Target sequence (a putative quinol monooxygenase from Vibrio, possibly one domain of it): MSEKTLTCVAVFAAREGKAQQLKEILDNLVIHTRKEPGCLSYEVFTSTENNQRFLVNELYKSKADFEYHSNTPYLKALQRELPKLAEEADIRTY

Starting nanobody sequence: QVQLVESGGGLVQAGGSLRLSCAASGSIFRIYVMGWYRQAPGKQRELVATISDDGIIDYADSVKGRFTISRDNAKNTVYLQMNSLKPEDTAVYYCRHLIWPENVLRFYWGQGTQVTVSS

Predicted starting complex, target first:
Amino acid sequence: MSEKTLTCVAVFAAREGKAQQLKEILDNLVIHTRKEPGCLSYEVFTSTENNQRFLVNELYKSKADFEYHSNTPYLKALQRELPKLAEEADIRTY
Amino acid sequence: QVQLVESGGGLVQAGGSLRLSCAASGSIFRIYVMGWYRQAPGKQRELVATISDDGIIDYADSVKGRFTISRDNAKNTVYLQMNSLKPEDTAVYYCRHLIWPENVLRFYWGQGTQVTVSS
């Protein structure tokens, strides 16, 4: 019996002067995350109205595959950097 | 309805010590990063220390060797042991955590606790 796919939408607002550094980390996440067997899609967008704001649209085969993603070394590295790089973070699952 | 509450602030003489606590309450599935920030009058808010849920710690250069962050995951509480305090450490100290309550992962702030270091 197949499990329900999971969508994740993450929105980040970079701290002043940190947008490029945050974008580079997100771009690196795209490379690593797309190699995960459970990742169906993973794409980063920059807001046309505010180049400090990014959206990541993510799709996983299951909740378990999202939990695998959540514990990878590269995602944990982002979590450690977010206090320095992001003024806001809003990550939702569907 | 996650709430962060700081305590332990106060007035202390230079060279003294204080221990700050920040207790998180409400519906909490996981706290990924716990952090302390401070804001002195007329200055920008700055990061002081963070501790991740896998135990990786980071300090601002201005506090390295004097401050120690720790967390008690069973109590959802973070501590900041502040030793060798200086007048320039005077600020409102805030906790700010990356928390997943049930359906949204985001930063949450405490309301702050005042630390005043007199010469």

The site spanned a helical surface of the target, including K76, Q79, R80, P83 and K84, and the neighbouring strand from E87 to T93. The nanobody's CDR1 and CDR2 faced the helical part, while CDR3 also reached along the strand. Residues are numbered sequentially along each chain, without an antibody numbering scheme.

All structures here, and all gains, losses and ties, are computational estimates rather than measurements. Every mutation was made in the binder, and each variant was built on and compared with the parent, the best design at that point.

## Variant 1: W100R

W100 in CDR3 lay against the target's F66 and T93. On a first look, W100R was predicted to help binding, and it became the parent. R100 gave up that packing for a salt bridge with the target's E67. Either the new charge pair or the removal of a bulky ring could have been responsible.

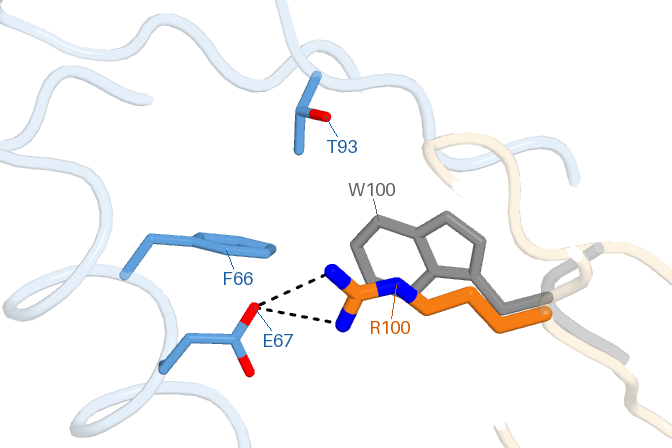
W100R beside target F66, E67 and T93, with the old side chain gray, the new one orange and target residues blue. Here and below, any dashes link polar atoms that lie close in one sampled model; the text counts only contacts that most of the models share.

## Variant 2: V33P + L105F

V33 in CDR1 rested on target Q79 and P83, while L105 in CDR3 touched I91 and shared a backbone hydrogen bond with it. Predicted binding after V33P + L105F was much weaker. Both replacements kept those contacts, but binder L98 lost Q79 and F107 lost P83, suggesting that nearby packing had been disturbed.

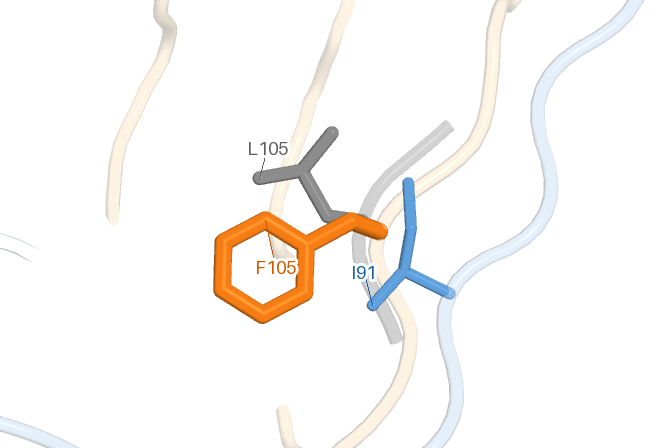
L105F beside target I91.

## Variant 3: D54A + R96M + V104I

D54 in CDR2 formed a salt bridge with target R80. In CDR3, R96 hydrogen-bonded to the backbone of A86 and E87, and V104 leaned on R92. Modelled binding to the target fell sharply. I104 kept its contact, but A54 had no stable partner and M96 merely packed against P83. Alanine and methionine cannot replace those polar interactions, which may explain the loss.

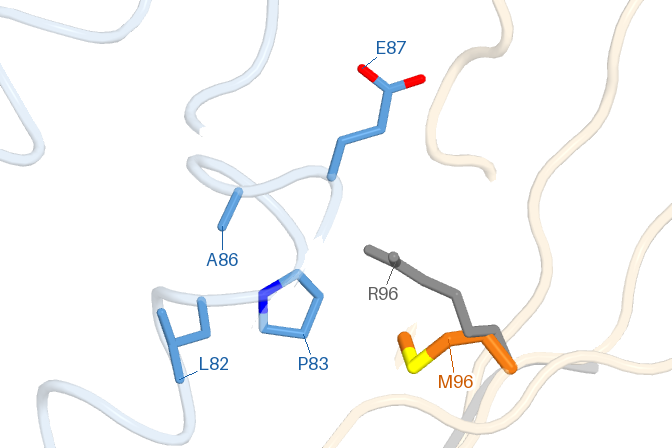
R96M beside target L82, P83, A86 and E87.

## Variant 4: L98I

L98 in CDR3 sat against target Q79. Carrying L98I, the binder was expected to attach far less firmly. I98 touched L82 and P83 instead. Isoleucine matches leucine in size but branches closer to the backbone, so this position probably depended on shape as well as hydrophobicity.

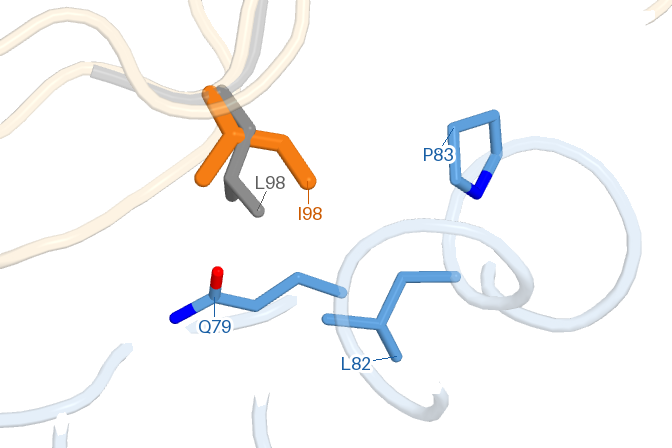
L98I beside target Q79, L82 and P83.

## Variant 5: Y32P + L105M

Y32 in CDR1 contacted target Q79, and L105 held I91 through packing and a backbone bond. The pair looked helpful in the prediction and was carried forward. P32 and M105 preserved these contacts, and binder R30 no longer sat near the similarly charged target K76. Reduced repulsion, a stiffer CDR1 or methionine's adaptable shape might have contributed, but neither mutation was tested alone.

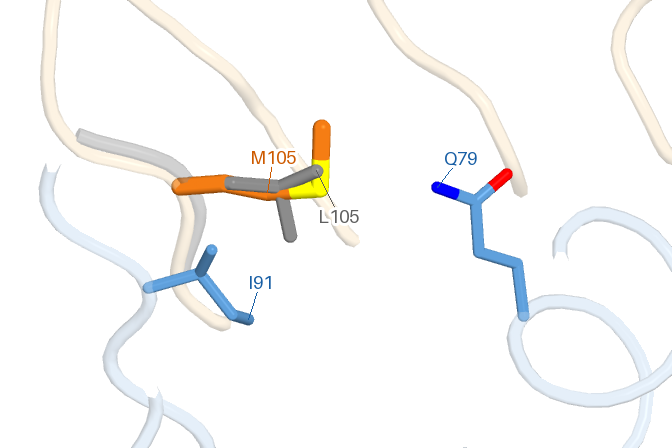
L105M with target Q79 and I91.

## Variant 6: P32I + R100K + R106F

P32 touched target Q79, R100 paired with E67, and R106 in CDR3 lay near another positive charge, R92. Computed binding after these mutations was much weaker. I32 still touched Q79 and F106 packed against D90, but the shorter K100 found no lasting partner, and binder L98 lost Q79. Removing a charge repulsion apparently did not make up for the other changes.

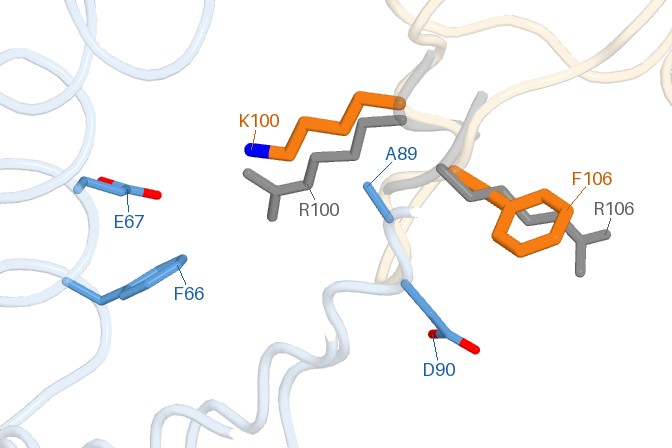
R106F and R100K beside target F66, E67, A89 and D90.

## Variant 7: P32R + N103Y

P32 rested on target Q79, and N103 in CDR3 shared a backbone hydrogen bond with T93. The prediction for this pair was reduced binding. R32 gained hydrogen bonds to S70, N71 and Q79 but brought positive charge close to K76, while Y103 only grazed the strand. The repulsion and the lost backbone bond may have outweighed the new contacts.

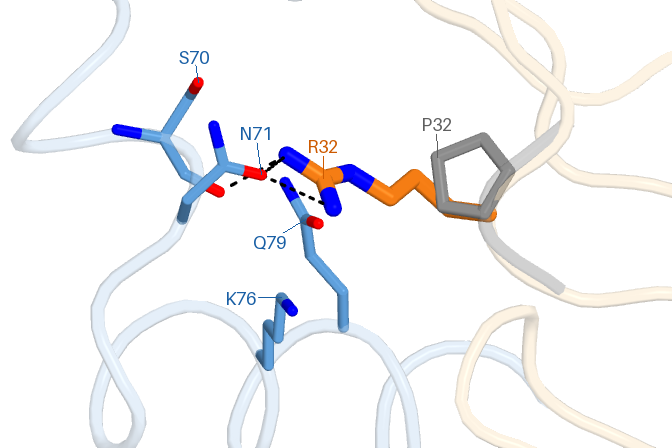
P32R beside target S70, N71, K76 and Q79.

## Variant 8: S52N + I56K + N103Q

S52 and I56 in CDR2 both lay against target R80, and N103 bonded to the T93 backbone. With all three replaced, the binder was predicted to hold less firmly. These contacts survived, and binder D53 and D58 even gained salt bridges, so the contacts offered no clear explanation. Placing the positive K56 against R80 was one possible cost.

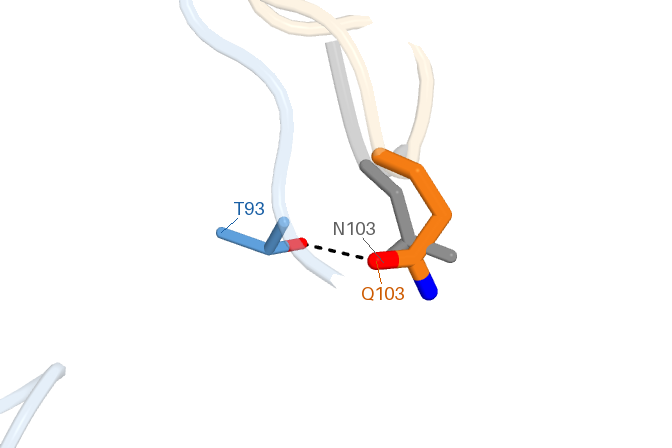
N103Q beside target T93.

## Variant 9: P32L + V33M + R96W

P32 and V33 covered target Q79, with V33 also on P83, and R96 bonded to the backbone of P83, A86 and E87. The combination appeared very harmful to predicted binding. L32 scarcely reached Q79, M33 shifted to R80, and W96 packed on P83 without arginine's hydrogen bonds. Binder T50 and F107 both lost P83, as though the larger side chains had crowded this patch.

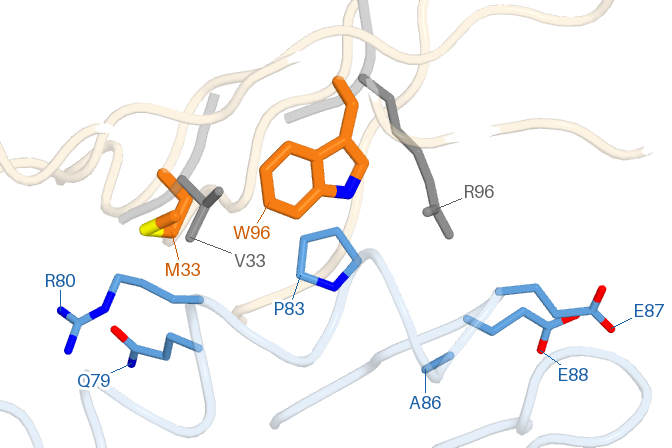
R96W and V33M beside target Q79, R80, P83, A86, E87 and E88.

## Variant 10: N103Y + M105Y

N103 and M105 tied CDR3 to the target strand through backbone bonds with T93 and I91. Modelled binding with two tyrosines there was far weaker. The backbone bonds persisted and Y103 added a hydrogen bond to target K63, leaving the drop unexplained by contacts. As in variant 2, an aromatic ring at 105 accompanied a large loss.

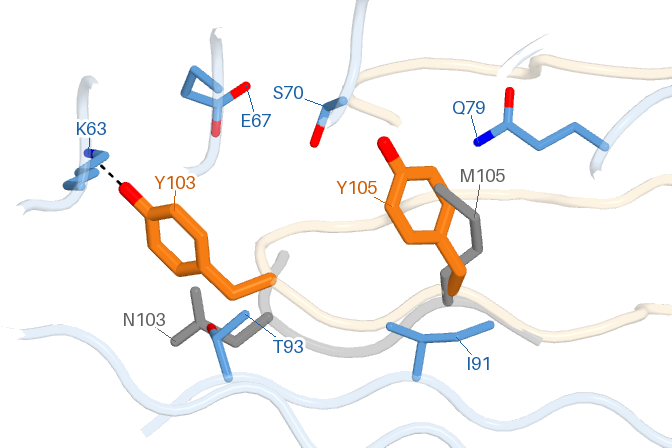
M105Y and N103Y with target K63, E67, S70, Q79, I91 and T93.

## Variant 11: D54F

In this parent, D54 formed its salt bridge with target K76. Binding after D54F was computed to decline. F54 packed against K76 but could not pair with its charge, and binder S52 lost R80. This single mutation suggested that an acid suited this basic patch better than a hydrophobic ring.

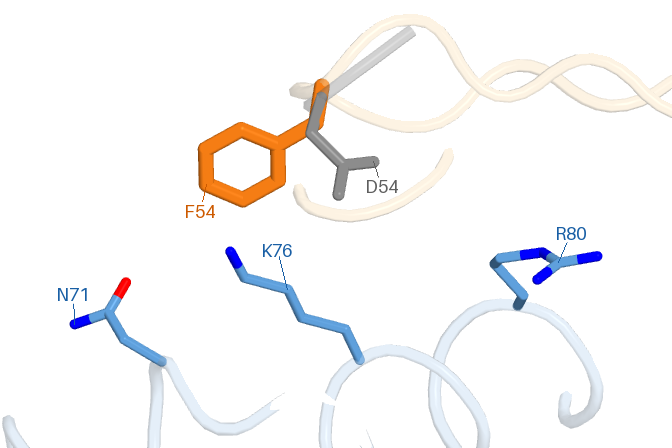
D54F beside target N71, K76 and R80.

## Variant 12: D54E + P101A + E102D

D54 paired with target K76, whereas P101 and E102 in CDR3 had no persistent target contacts. Carrying these mutations, the binder was expected to attach more firmly, and it became the parent. E54 kept the salt bridge and also packed against K76, plausibly through its extra methylene. A101 and D102 made no stable contacts, but binder R106 no longer sat near target R92, so a change in the loop may have helped too.

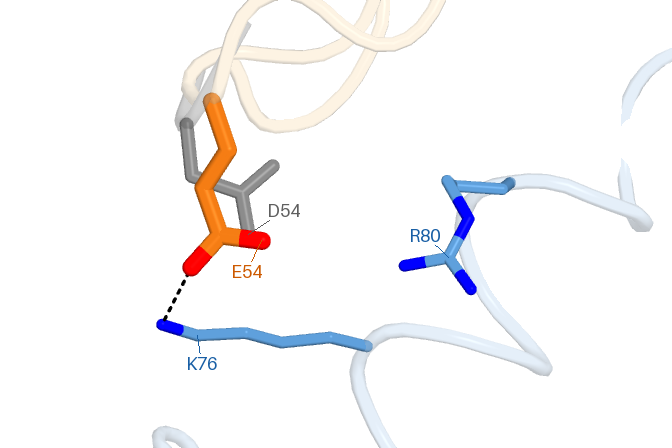
D54E beside target K76 and R80.

## Variant 13: D58P + N103G

D58 in CDR2 formed a salt bridge with target K84, and N103 hydrogen-bonded to the T93 backbone. This pair seemed, in the model, to hurt binding. P58 had no steady contact and G103 only brushed the strand. Proline can distort a backbone and glycine can loosen one, so either might have added to the cost of the lost bonds.

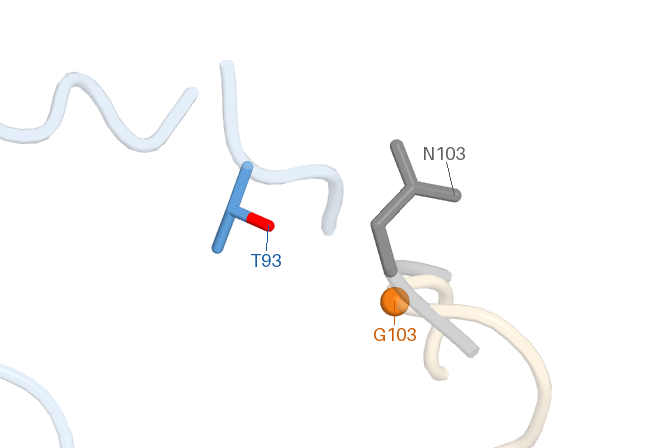
N103G beside target T93.

## Variant 14: E54D + R96F + F107E

E54 engaged target K76, R96 bonded to the A86 and E87 backbone, and F107 in CDR3 covered L82, P83, E88 and A89. Predicted binding after these mutations was much weaker. D54 switched to R80, F96 packed on P83, and E107 retained only A89, adding a backbone bond there. Losing arginine's hydrogen bonds and swapping a well-packed ring for an acid were both likely costs.

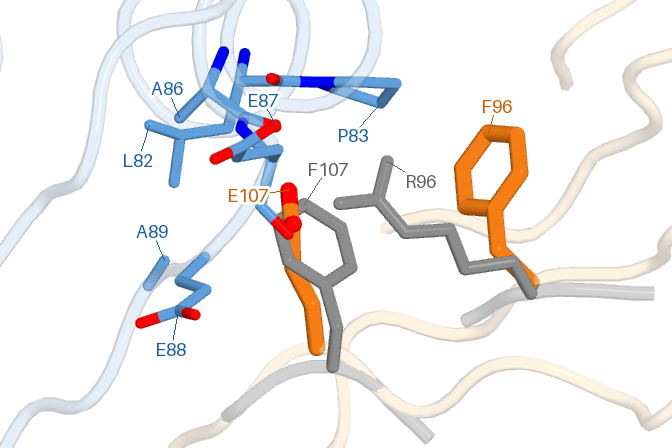
F107E and R96F beside target L82, P83 and A86 through A89.

## Variant 15: R100M + R106G + F107T

R100 paired with target E67, R106 lightly touched A89 and D90, and F107 filled the patch around L82 and P83. Computed binding to the target dropped steeply. M100 had no regular partner, G106 and T107 made only glancing contacts, and binder V33 and T50 lost Q79 and P83, respectively. Threonine was probably too small to stand in for the ring.

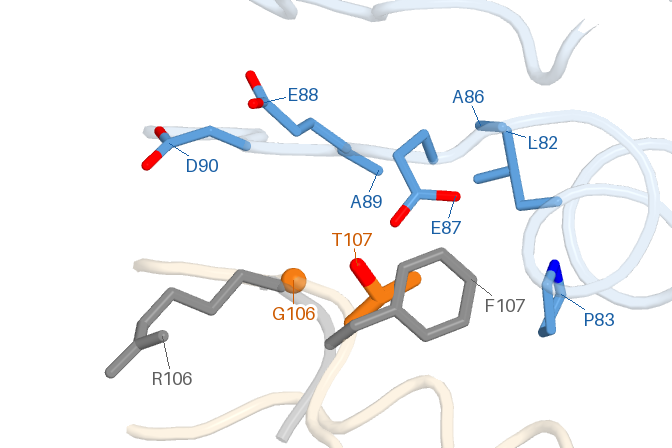
F107T and R106G beside target L82, P83 and A86 through D90.

## Variant 16: V33P + D58Y + F107L

V33 rested on target Q79 and P83, D58 paired with K84, and F107 spanned the junction of helix and strand. The triple mutant was predicted to attach far less firmly. L107 kept much of the ring's packing, but Y58 hardly reached K84, and P33 traded P83 for R80. Binder P32, T50 and E54 also lost packing, hinting that CDR1 and CDR2 had shifted on the helix.

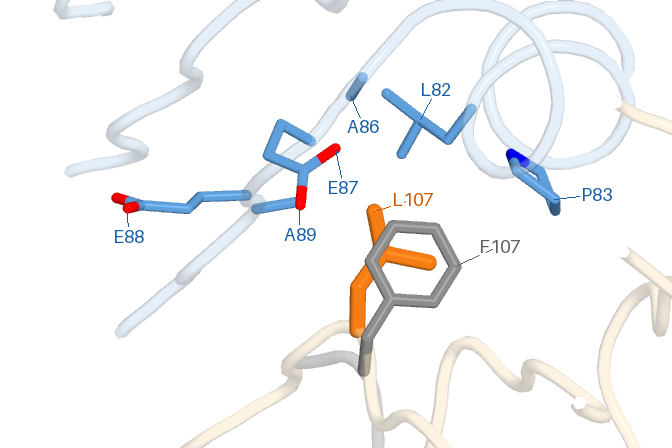
F107L beside target L82, P83 and A86 through A89.

## Variant 17: D58Y + R100M

D58 and R100 formed salt bridges with target K84 and E67, respectively. The pair appeared neutral for predicted binding, and the parent was retained. Y58 packed against K84, while M100 made no lasting contact. Either neither bridge was essential or the new packing offset their loss. The gain from W100R may therefore have owed something to removing tryptophan.

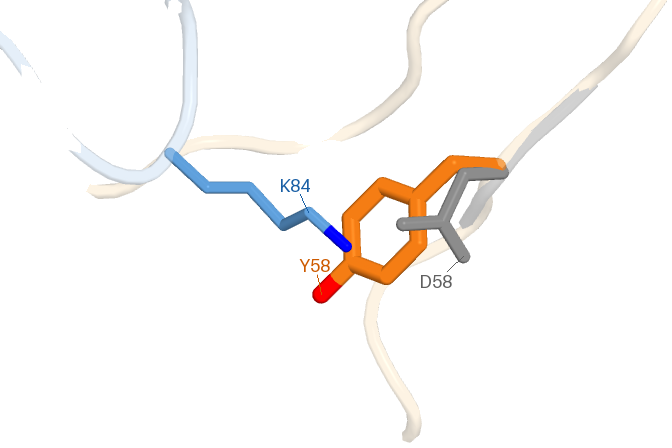
D58Y beside target K84.

## Variant 18: V33Y + N103D

V33 touched target Q79 and P83, and N103 bonded to the T93 backbone. Modelled binding after V33Y + N103D was far weaker. D103 kept the backbone pairing but lost asparagine's additional hydrogen bond. Y33 moved from P83 to R80, and binder P32, S52 and E54 lost packing, consistent with a ring too large for valine's place.

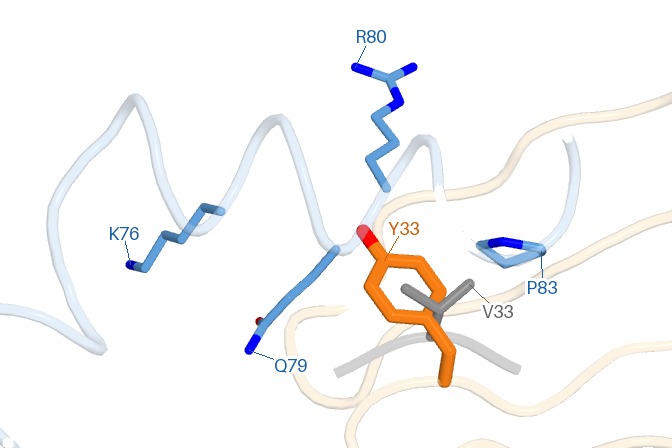
V33Y beside target K76, Q79, R80 and P83.

## Variant 19: T50W + E54Y + F107P

T50 in CDR2 and F107 both contacted target P83, and E54 paired with K76. Predicted binding to the target was greatly reduced. No reliable bound arrangement emerged, so new contacts could not be assigned. Added bulk at 50, lost charge at 54 and a proline at 107 could each have contributed.

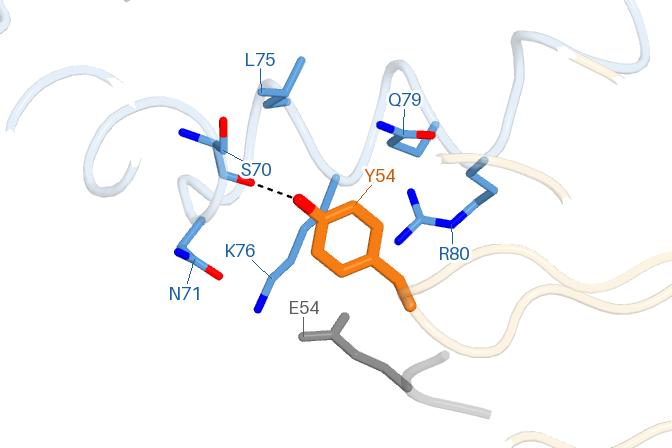
E54Y with target S70, N71, L75, K76, Q79 and R80.

## The best design and its lessons

Variant 12 was the best design, carrying Y32P + D54E + W100R + P101A + E102D + L105M. It was predicted to bind far better than the starting nanobody, with a confidently modelled interface.

Final sequence: QVQLVESGGGLVQAGGSLRLSCAASGSIFRIPVMGWYRQAPGKQRELVATISDEGIIDYADSVKGRFTISRDNAKNTVYLQMNSLKPEDTAVYYCRHLIRADNVMRFYWGQGTQVTVSS

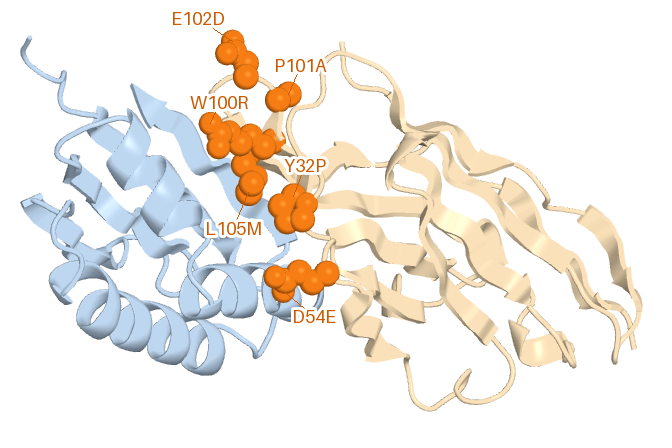
The final complex, with the target pale blue, the binder pale orange and side chains that differ from the start shown as orange spheres.

The predictions favored a close fit around target Q79, L82 and P83, supplied by binder P32, V33, T50, L98 and F107, with R96 hydrogen-bonding to the backbone of A86 and E87. Every variant that replaced V33, R96, L98 or F107 fared much worse, although only L98I isolated one of these positions.

Along the target strand, they favored backbone pairing with I91 and T93, using a flexible, nonaromatic side chain at binder position 105 and asparagine at 103. Facing target K76 and R80, they favored an acid at 54, with glutamate in the best combination. The salt bridges from binder D58 and R100 looked more replaceable.

The predictions argued against bulk at 33, hydrophobic replacements at 96, isoleucine at 98, and rings at 54 or 105. More tentatively, they discouraged adding positive charge near target K76 and R80. Above all, they favored preserving the central packing and backbone hydrogen bonds over collecting new contacts.